Fitting a minibinder to a bacterial zinc ribbon protein

The binder covers a two-part surface on its target, a bacterial zinc ribbon domain-containing protein: a patch of loops bearing charged and aromatic side chains, and a helix near the C-terminus. The binder itself has 91 residues and three helices. All structures and outcomes here are computed, and none has been checked by experiment.

Target sequence: MKCPVCGAEIDPPLPIGRREHCEKCGADLHACRCCTFHDTSAYNECREPQADRVVDKEAANFCDYFEPSGIAGTGSGLSDKDKAKSALDDLFKK

Starting binder: SPKAMREARIRETYRKILRRINRSIERDRRKLEANRGNPELAANIELYIMRLYEMRSRLLKLMRAPVNVDKFEDFYSRFQFIMAIGRILLQ

In silico complex, binder last:
């Protein structure tokens, strides 16, 4: 995946737990800043209106709606889908 | 007691997740019907729905068992991840 904070290609354990950090920059990965819904122009900096307000957008959180934004790379949509299929299979092997 | 309150919150979180999985299945079933003319997308939707049912089955087992915080944390992380996968896979 690509780190949403520093842009580096990283390979953290999946699924992303609350304690996971970017191996390059040290950022918490389970945080609003690394979430698909993060939007600095929206209320609570979040496009999910049902999510509870989070004060520190860079700290690891307990948000019920967290979705990691770095799973899809910047490549073609077909490449992103192939990665998603592989990740989906991996979720159920353990 | 603090332990009982934590367990009650975990059980409430399981119920919220169950509702979200069920809504996702229903939405994705409608998306499948709307996209049967696109074989690649339809196959991806079918696969994703099958995995949502499997996730739901795991959740129901957890809901019938005594609360285990480690199992809750592992399941919750997997649930969040499958939701993110769907946003990519079903495009």
């Amino acid at each position: 995946m690509k780190c949403p904070v520093c842009g580096a290609e990283i390979d953290p354990p999946l699924p992303i737990g609350r304690r996971e950090h970017c191996e390059k920059c040290g950022a918490d990965l389970h945080a609003c800043r690394c979430c698909t819904f993060h939007d600095t122009s929206a209320y609570n900096e979040c496009r999910e209106p049902q999510a509870d307000r989070v004060v520190d957008k860079e700290a690891a959180n307990f948000c019920d709606y967290f979705e990691p934004s770095g799973i899809a790379g910047t490549g073609s949509g077909l490449s992103d889908k192939d990665k998603a299929k592989s990740a989906l299979d991996d979720l159920f092997k353990k | 007691s603090p332990k009982a309150m934590r367990e009650a919150r975990i059980r409430e979180t399981y119920r919220k997740i169950l509702r979200r999985i069920n809504r996702s299945i229903e939405r994705d079933r409608r998306k499948l019907e709307a996209n049967r003319g696109n074989p690649e997308l339809a196959a991806n939707i079918e696969l994703y729905i099958m995995r949502l049912y499997e996730m739901r089955s795991r959740l129901l087992k957890l809901m019938r068992a005594p609360v285990n915080v480690d199992k809750f944390e592992d399941f919750y992380s997997r649930f969040q991840f499958i939701m993110a996968i769907g946003r990519i896979l079903l495009q």

Each step mutates the best design so far and is compared with it. Mutated positions always belong to the binder.

1. Problem: What follows from R to F at position 51 and M to P at position 83? R51 touches target L88 and F92 and forms a salt bridge with D89, while M83 rests on target E67. Solution: The model finds this design less likely to bind, so the starting binder stays. It cannot be placed reliably on the target. Losing the salt bridge or distorting the third helix with proline could each be responsible.

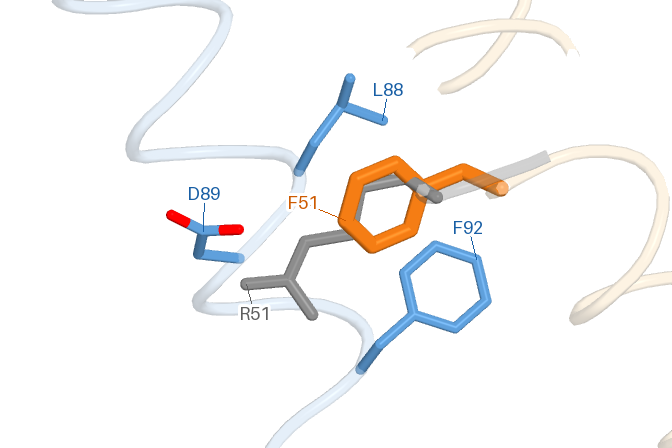
R to F at position 51 near target L88, D89 and F92, with the old side chain gray, the new one orange and target residues blue. The close-ups each come from a single predicted structure, whose polar contacts are dashed; only those that persist from model to model count as bonds in the text.

2. Problem: What about R to M at position 58 with F to L at position 81? R58 lies against target F92 and hydrogen-bonds to its backbone; F81 reaches target L14, P15, P68, I71, A87 and L91. Solution: Predicted binding is about the same, and neither mutation is kept. M58 still touches F92, leucine reaches only target L91, and binder Y76 loses target D64. A new contact between binder Y48 and target L88 may partly compensate.

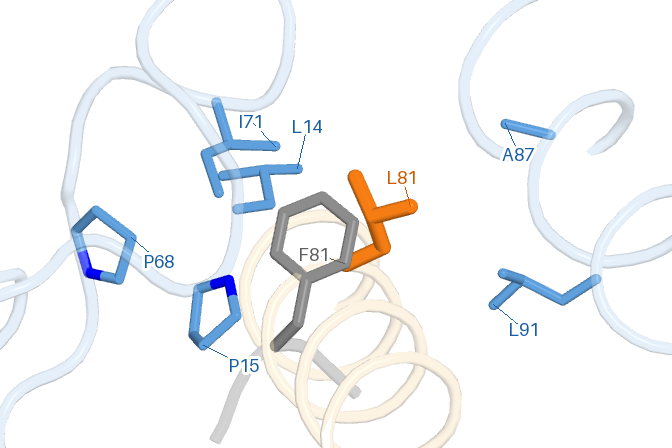
F to L at position 81, with target L14, P15, P68, I71, A87 and L91.

3. Problem: How does Q to L at position 91 fare? This last residue hydrogen-bonds to target K81 through its backbone. Solution: By the model, the chance of binding hardly moves, and glutamine stays. Leucine makes the same bond, which needs no particular side chain.

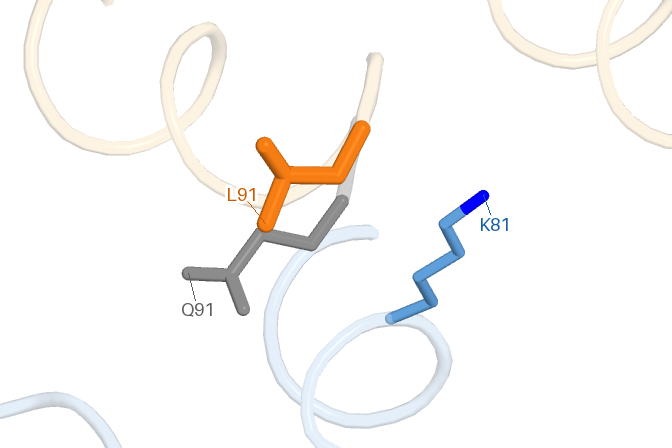
Q to L at position 91, beside target K81.

4. Problem: What happens with Y to F at position 76 and S to P at position 77? Y76 hydrogen-bonds to target C63 and D64, and S77 touches target P15. Solution: The design is far more likely to bind, by the model, and becomes the best so far. F76 nestles against target R18, F62, C63 and D64, while P77 meets target P15 and G17. Binder R9 gains target F62, and binder K16 and R20 form salt bridges with target D52 and D64, though binder R78 and F81 shed some contacts. Removing the hydroxyl may free D64 for R20, and proline may fit the loop snugly, but their contributions cannot be separated.

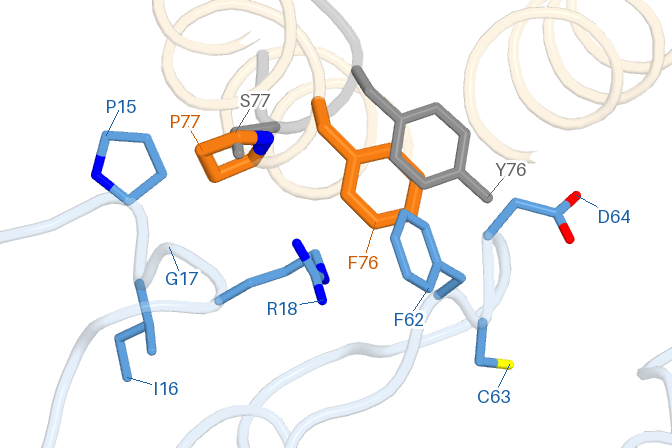
Y to F at position 76 and S to P at position 77, with target P15, G17, R18, F62, C63 and D64.

5. Problem: What does N to D at position 68 do? This loop residue has no lasting contact with the target. Solution: The design is about as likely to bind in the model, and is set aside. Aspartate also finds no partner, which probably explains the indifference.

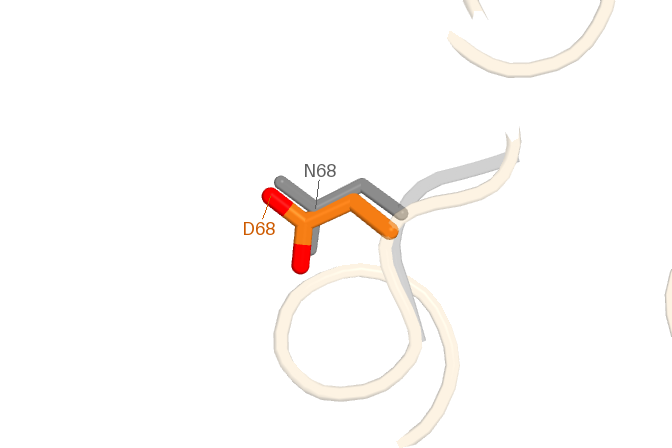
N to D at position 68, with no target residue close enough to draw.

6. Problem: What comes of I to M at position 82, where isoleucine touches target L88, L91 and F92? Solution: The model rates the binder more likely to bind, and M82 is carried forward. Methionine keeps L88 and F92 but leaves L91, while binder F76 gains target H30. A flexible, unbranched side chain may let the helix settle more comfortably.

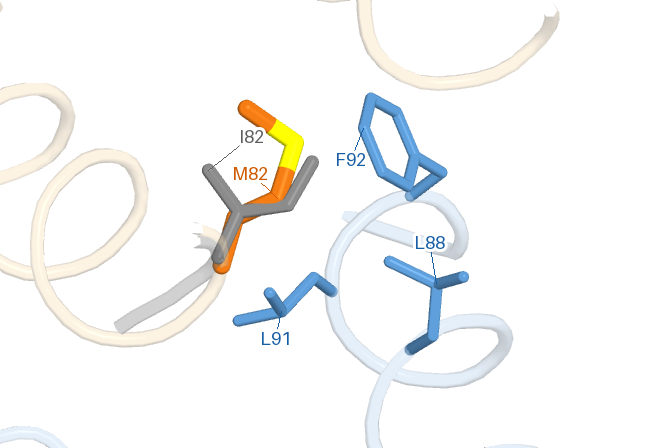
I to M at position 82, among target L88, L91 and F92.

7. Problem: What results from R to E at position 9 and R to V at position 87? R9 lies on target F62, and R87 forms a salt bridge with target E67. Solution: Binding becomes much less likely, by the model, and both arginines stay. E9 still touches F62, but V87 has no steady partner, and binder Q80 and A84 lose target F66 and E67. The missing salt bridge may loosen this stretch, and glutamate may suit an aromatic face poorly.

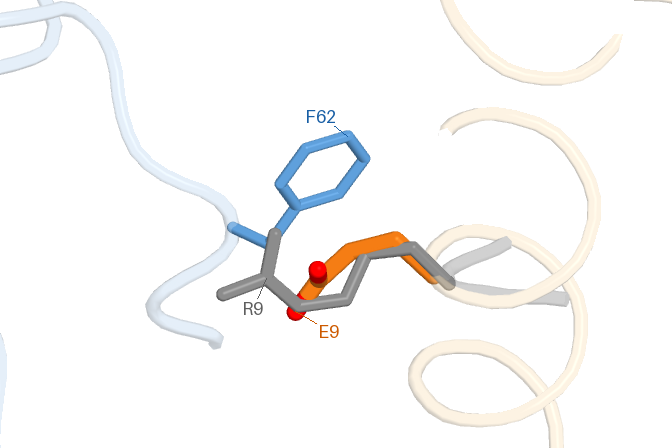
R to E at position 9, beside target F62.

8. Problem: How about F to K at position 81 with R to P at position 87? F81 now touches target P15, L78 and L91, and R87 pairs with target E67. Solution: This pair is rejected as far less likely to bind in the model. The binder shifts, with K81 touching only target L91 and P87 meeting target R47. Binder R9, K16 and R20 lose contacts with target F62, D52 and D64. A charge among nonpolar residues, a helical proline and a lost salt bridge are all plausible causes.

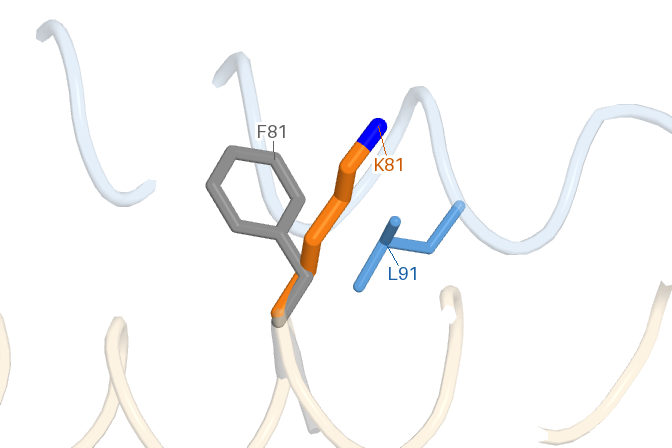
F to K at position 81 near target L91, with the old binder laid onto the new pose.

9. Problem: What is the effect of F to L at position 76 and A to L at position 84? F76 touches target R18, H30, F62, C63 and D64; binder A84 touches target E67. Solution: The model sees little difference, so nothing is kept. L76 retains only R18 and D64, and L84 stays on E67. New contacts from binder I17 and R20 to target D64 may offset the missing ring.

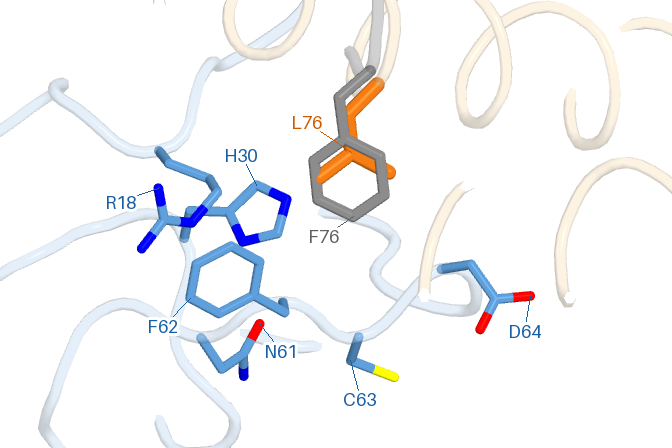
F to L at position 76, with target R18, H30, F62, C63 and D64.

10. Problem: What about V to E at position 69 and F to A at position 81? V69 grazes target R19, and F81 meets target P15, L78 and L91. Solution: More likely to bind by the model, this becomes the best design so far. E69 still only brushes R19, and A81 keeps P15 and L91. Binder R20 now also rests against target D64, while binder L47 and R78 lose packing on target L88 and L91. Alanine may allow a closer fit, or glutamate may complement nearby positive charge; the contacts do not settle it.

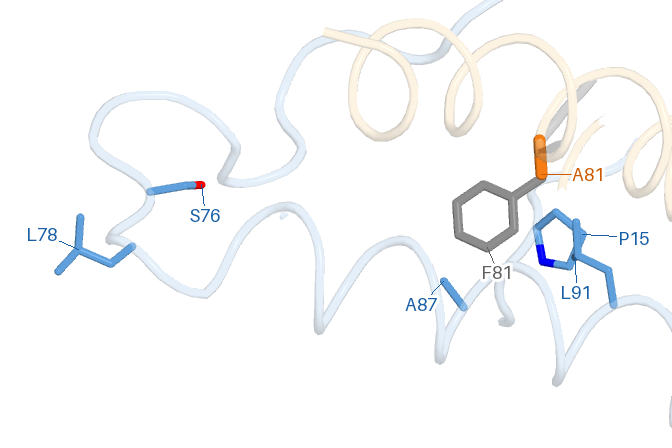
F to A at position 81, with target P15, L78, A87 and L91.

11. Problem: How does R to Y at position 9 fare, where arginine lies on target F62? Solution: The binder is less likely to bind, by the model, and R9 remains. Tyrosine touches F62 too, so the contacts do not explain the drop. Arginine's positive charge may be favorable beside the ring.

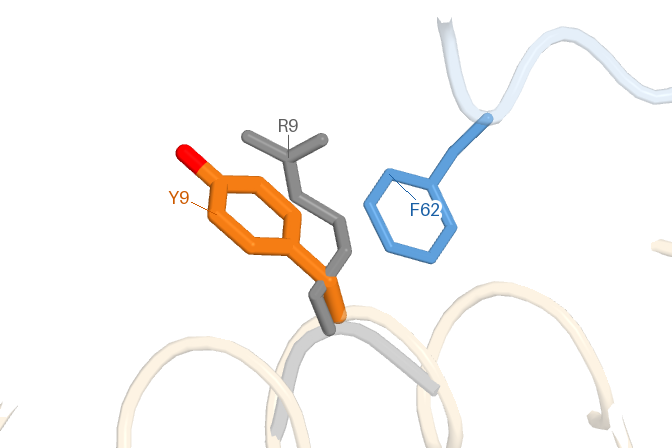
R to Y at position 9, beside target F62.

12. Problem: What if R to Y at position 9 is combined with R to Y at position 51? R9 touches target F62; R51 touches target L88 and F92 and pairs with D89. Solution: The model makes binding far less likely, and both mutations are discarded. Y9 keeps F62, and Y51 keeps all three partners but trades the salt bridge for a hydrogen bond. The drop exceeds that from Y9 alone, suggesting that the charge at position 51 matters.

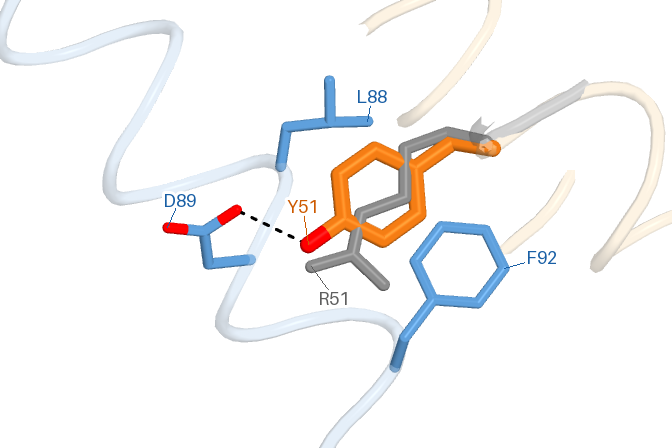
R to Y at position 51, with target L88, D89 and F92.

13. Problem: What does L to Y at position 89 do, where leucine rests on target K85? Solution: The predicted likelihood of binding is much the same, and leucine stays. Tyrosine adds target A84, while binder R20 loses its packing on target D64. This edge apparently has room for a ring without rewarding it.

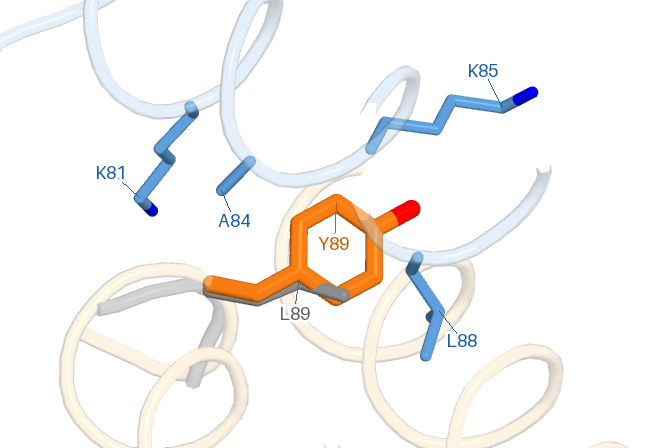
L to Y at position 89, with target K81, A84, K85 and L88.

14. Problem: What follows from R to W at position 58 and I to Y at position 88? R58 touches and hydrogen-bonds to target F92; I88 meets target D80 and A84. Solution: The design is no more or less likely to bind, by the model, and is dropped. W58 merely grazes target L91, Y88 adds target K81, and binder M82 and I85 lose target F92 and L91. Gains and losses may cancel.

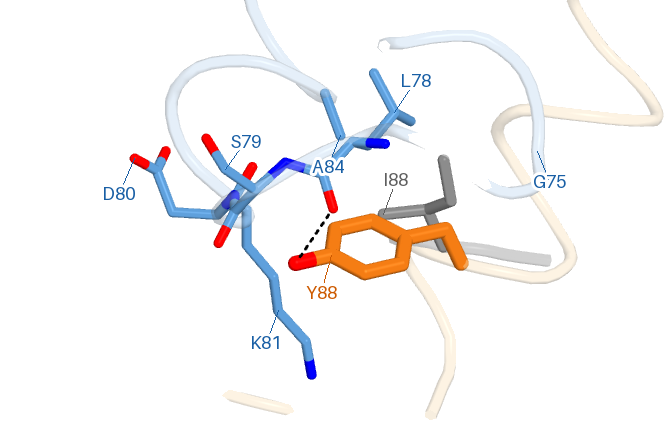
I to Y at position 88, with target D80, K81 and A84.

15. Problem: What happens with Y to W at position 48 and E to Q at position 73? Y48 touches target L88, and E73 lies against target R18 and R19, forming a salt bridge with R18. Solution: Modelled binding is far less likely, so neither is adopted. W48 keeps L88, Q73 touches only R19, and binder R20 loses packing on target D64. The lost salt bridge is a likely cause, although tryptophan's bulk could contribute.

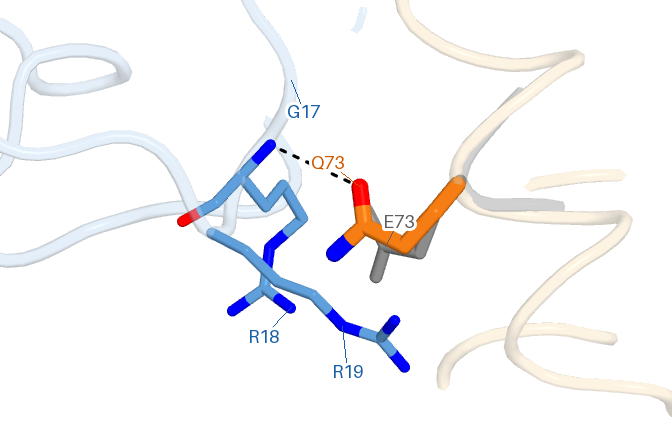
E to Q at position 73, with target G17, R18 and R19.

16. Problem: What comes of F to L at position 76 with Q to E at position 91? F76 touches target R18, H30, F62, C63 and D64, and Q91 bonds to target K81 through its backbone. Solution: The model judges this less likely to bind, leaving the best design so far unchanged. L76 again keeps only R18 and D64, and E91 preserves the backbone bond. Binder I17 gains target D64, but binder E12 approaches the like-charged target D52. Repulsion may contribute; leucine alone cannot be blamed, since it is tolerated in step 9.

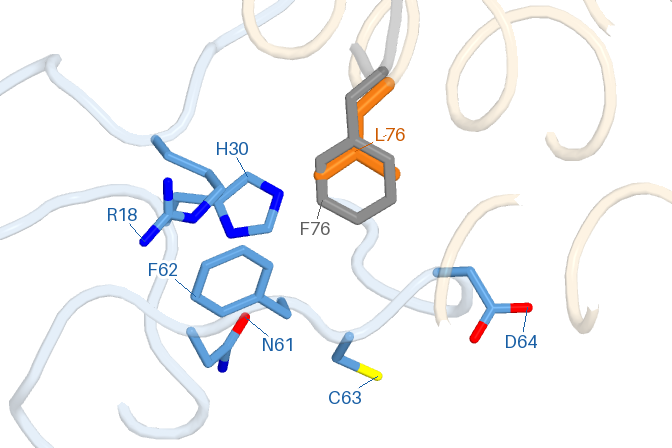
F to L at position 76, among target R18, H30, F62, C63 and D64.

The best design overall comes from step 10 and carries E69, F76, P77, A81 and M82. By the model, it is far more likely to bind than the start, with a confidently predicted interface.

Final binder: SPKAMREARIRETYRKILRRINRSIERDRRKLEANRGNPELAANIELYIMRLYEMRSRLLKLMRAPVNEDKFEDFFPRFQAMMAIGRILLQ

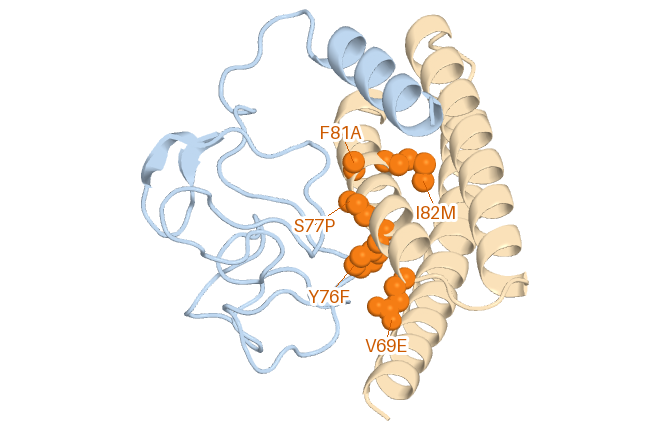
The final complex, with the target pale blue, the binder pale orange and side chains that differ from the start as orange spheres.

Against the target's loops, the predictions favor binder F76 and P77 together, with Q80 hydrogen-bonding to target H30 and C63 and R9 on target F62. Complementary charges surround them: binder K16, R20 and R87 meet target D52, D64 and E67, while binder D70 and E73 meet target R19 and R18. Against the target's helix, they favor nonpolar side chains, with binder M55, M82 and I85 covering target L88, L91 and F92 between them, and binder R51 pairing with target D89. Position 81 can be as small as alanine, at least alongside E69. Extra bulk at positions 58, 88 and 89 brings no predicted gain in the designs tried. The predictions argue against replacing R9 and, from paired mutations only, against removing the charges at positions 51, 73 and 87, or placing lysine at 81 or proline at 83 or 87.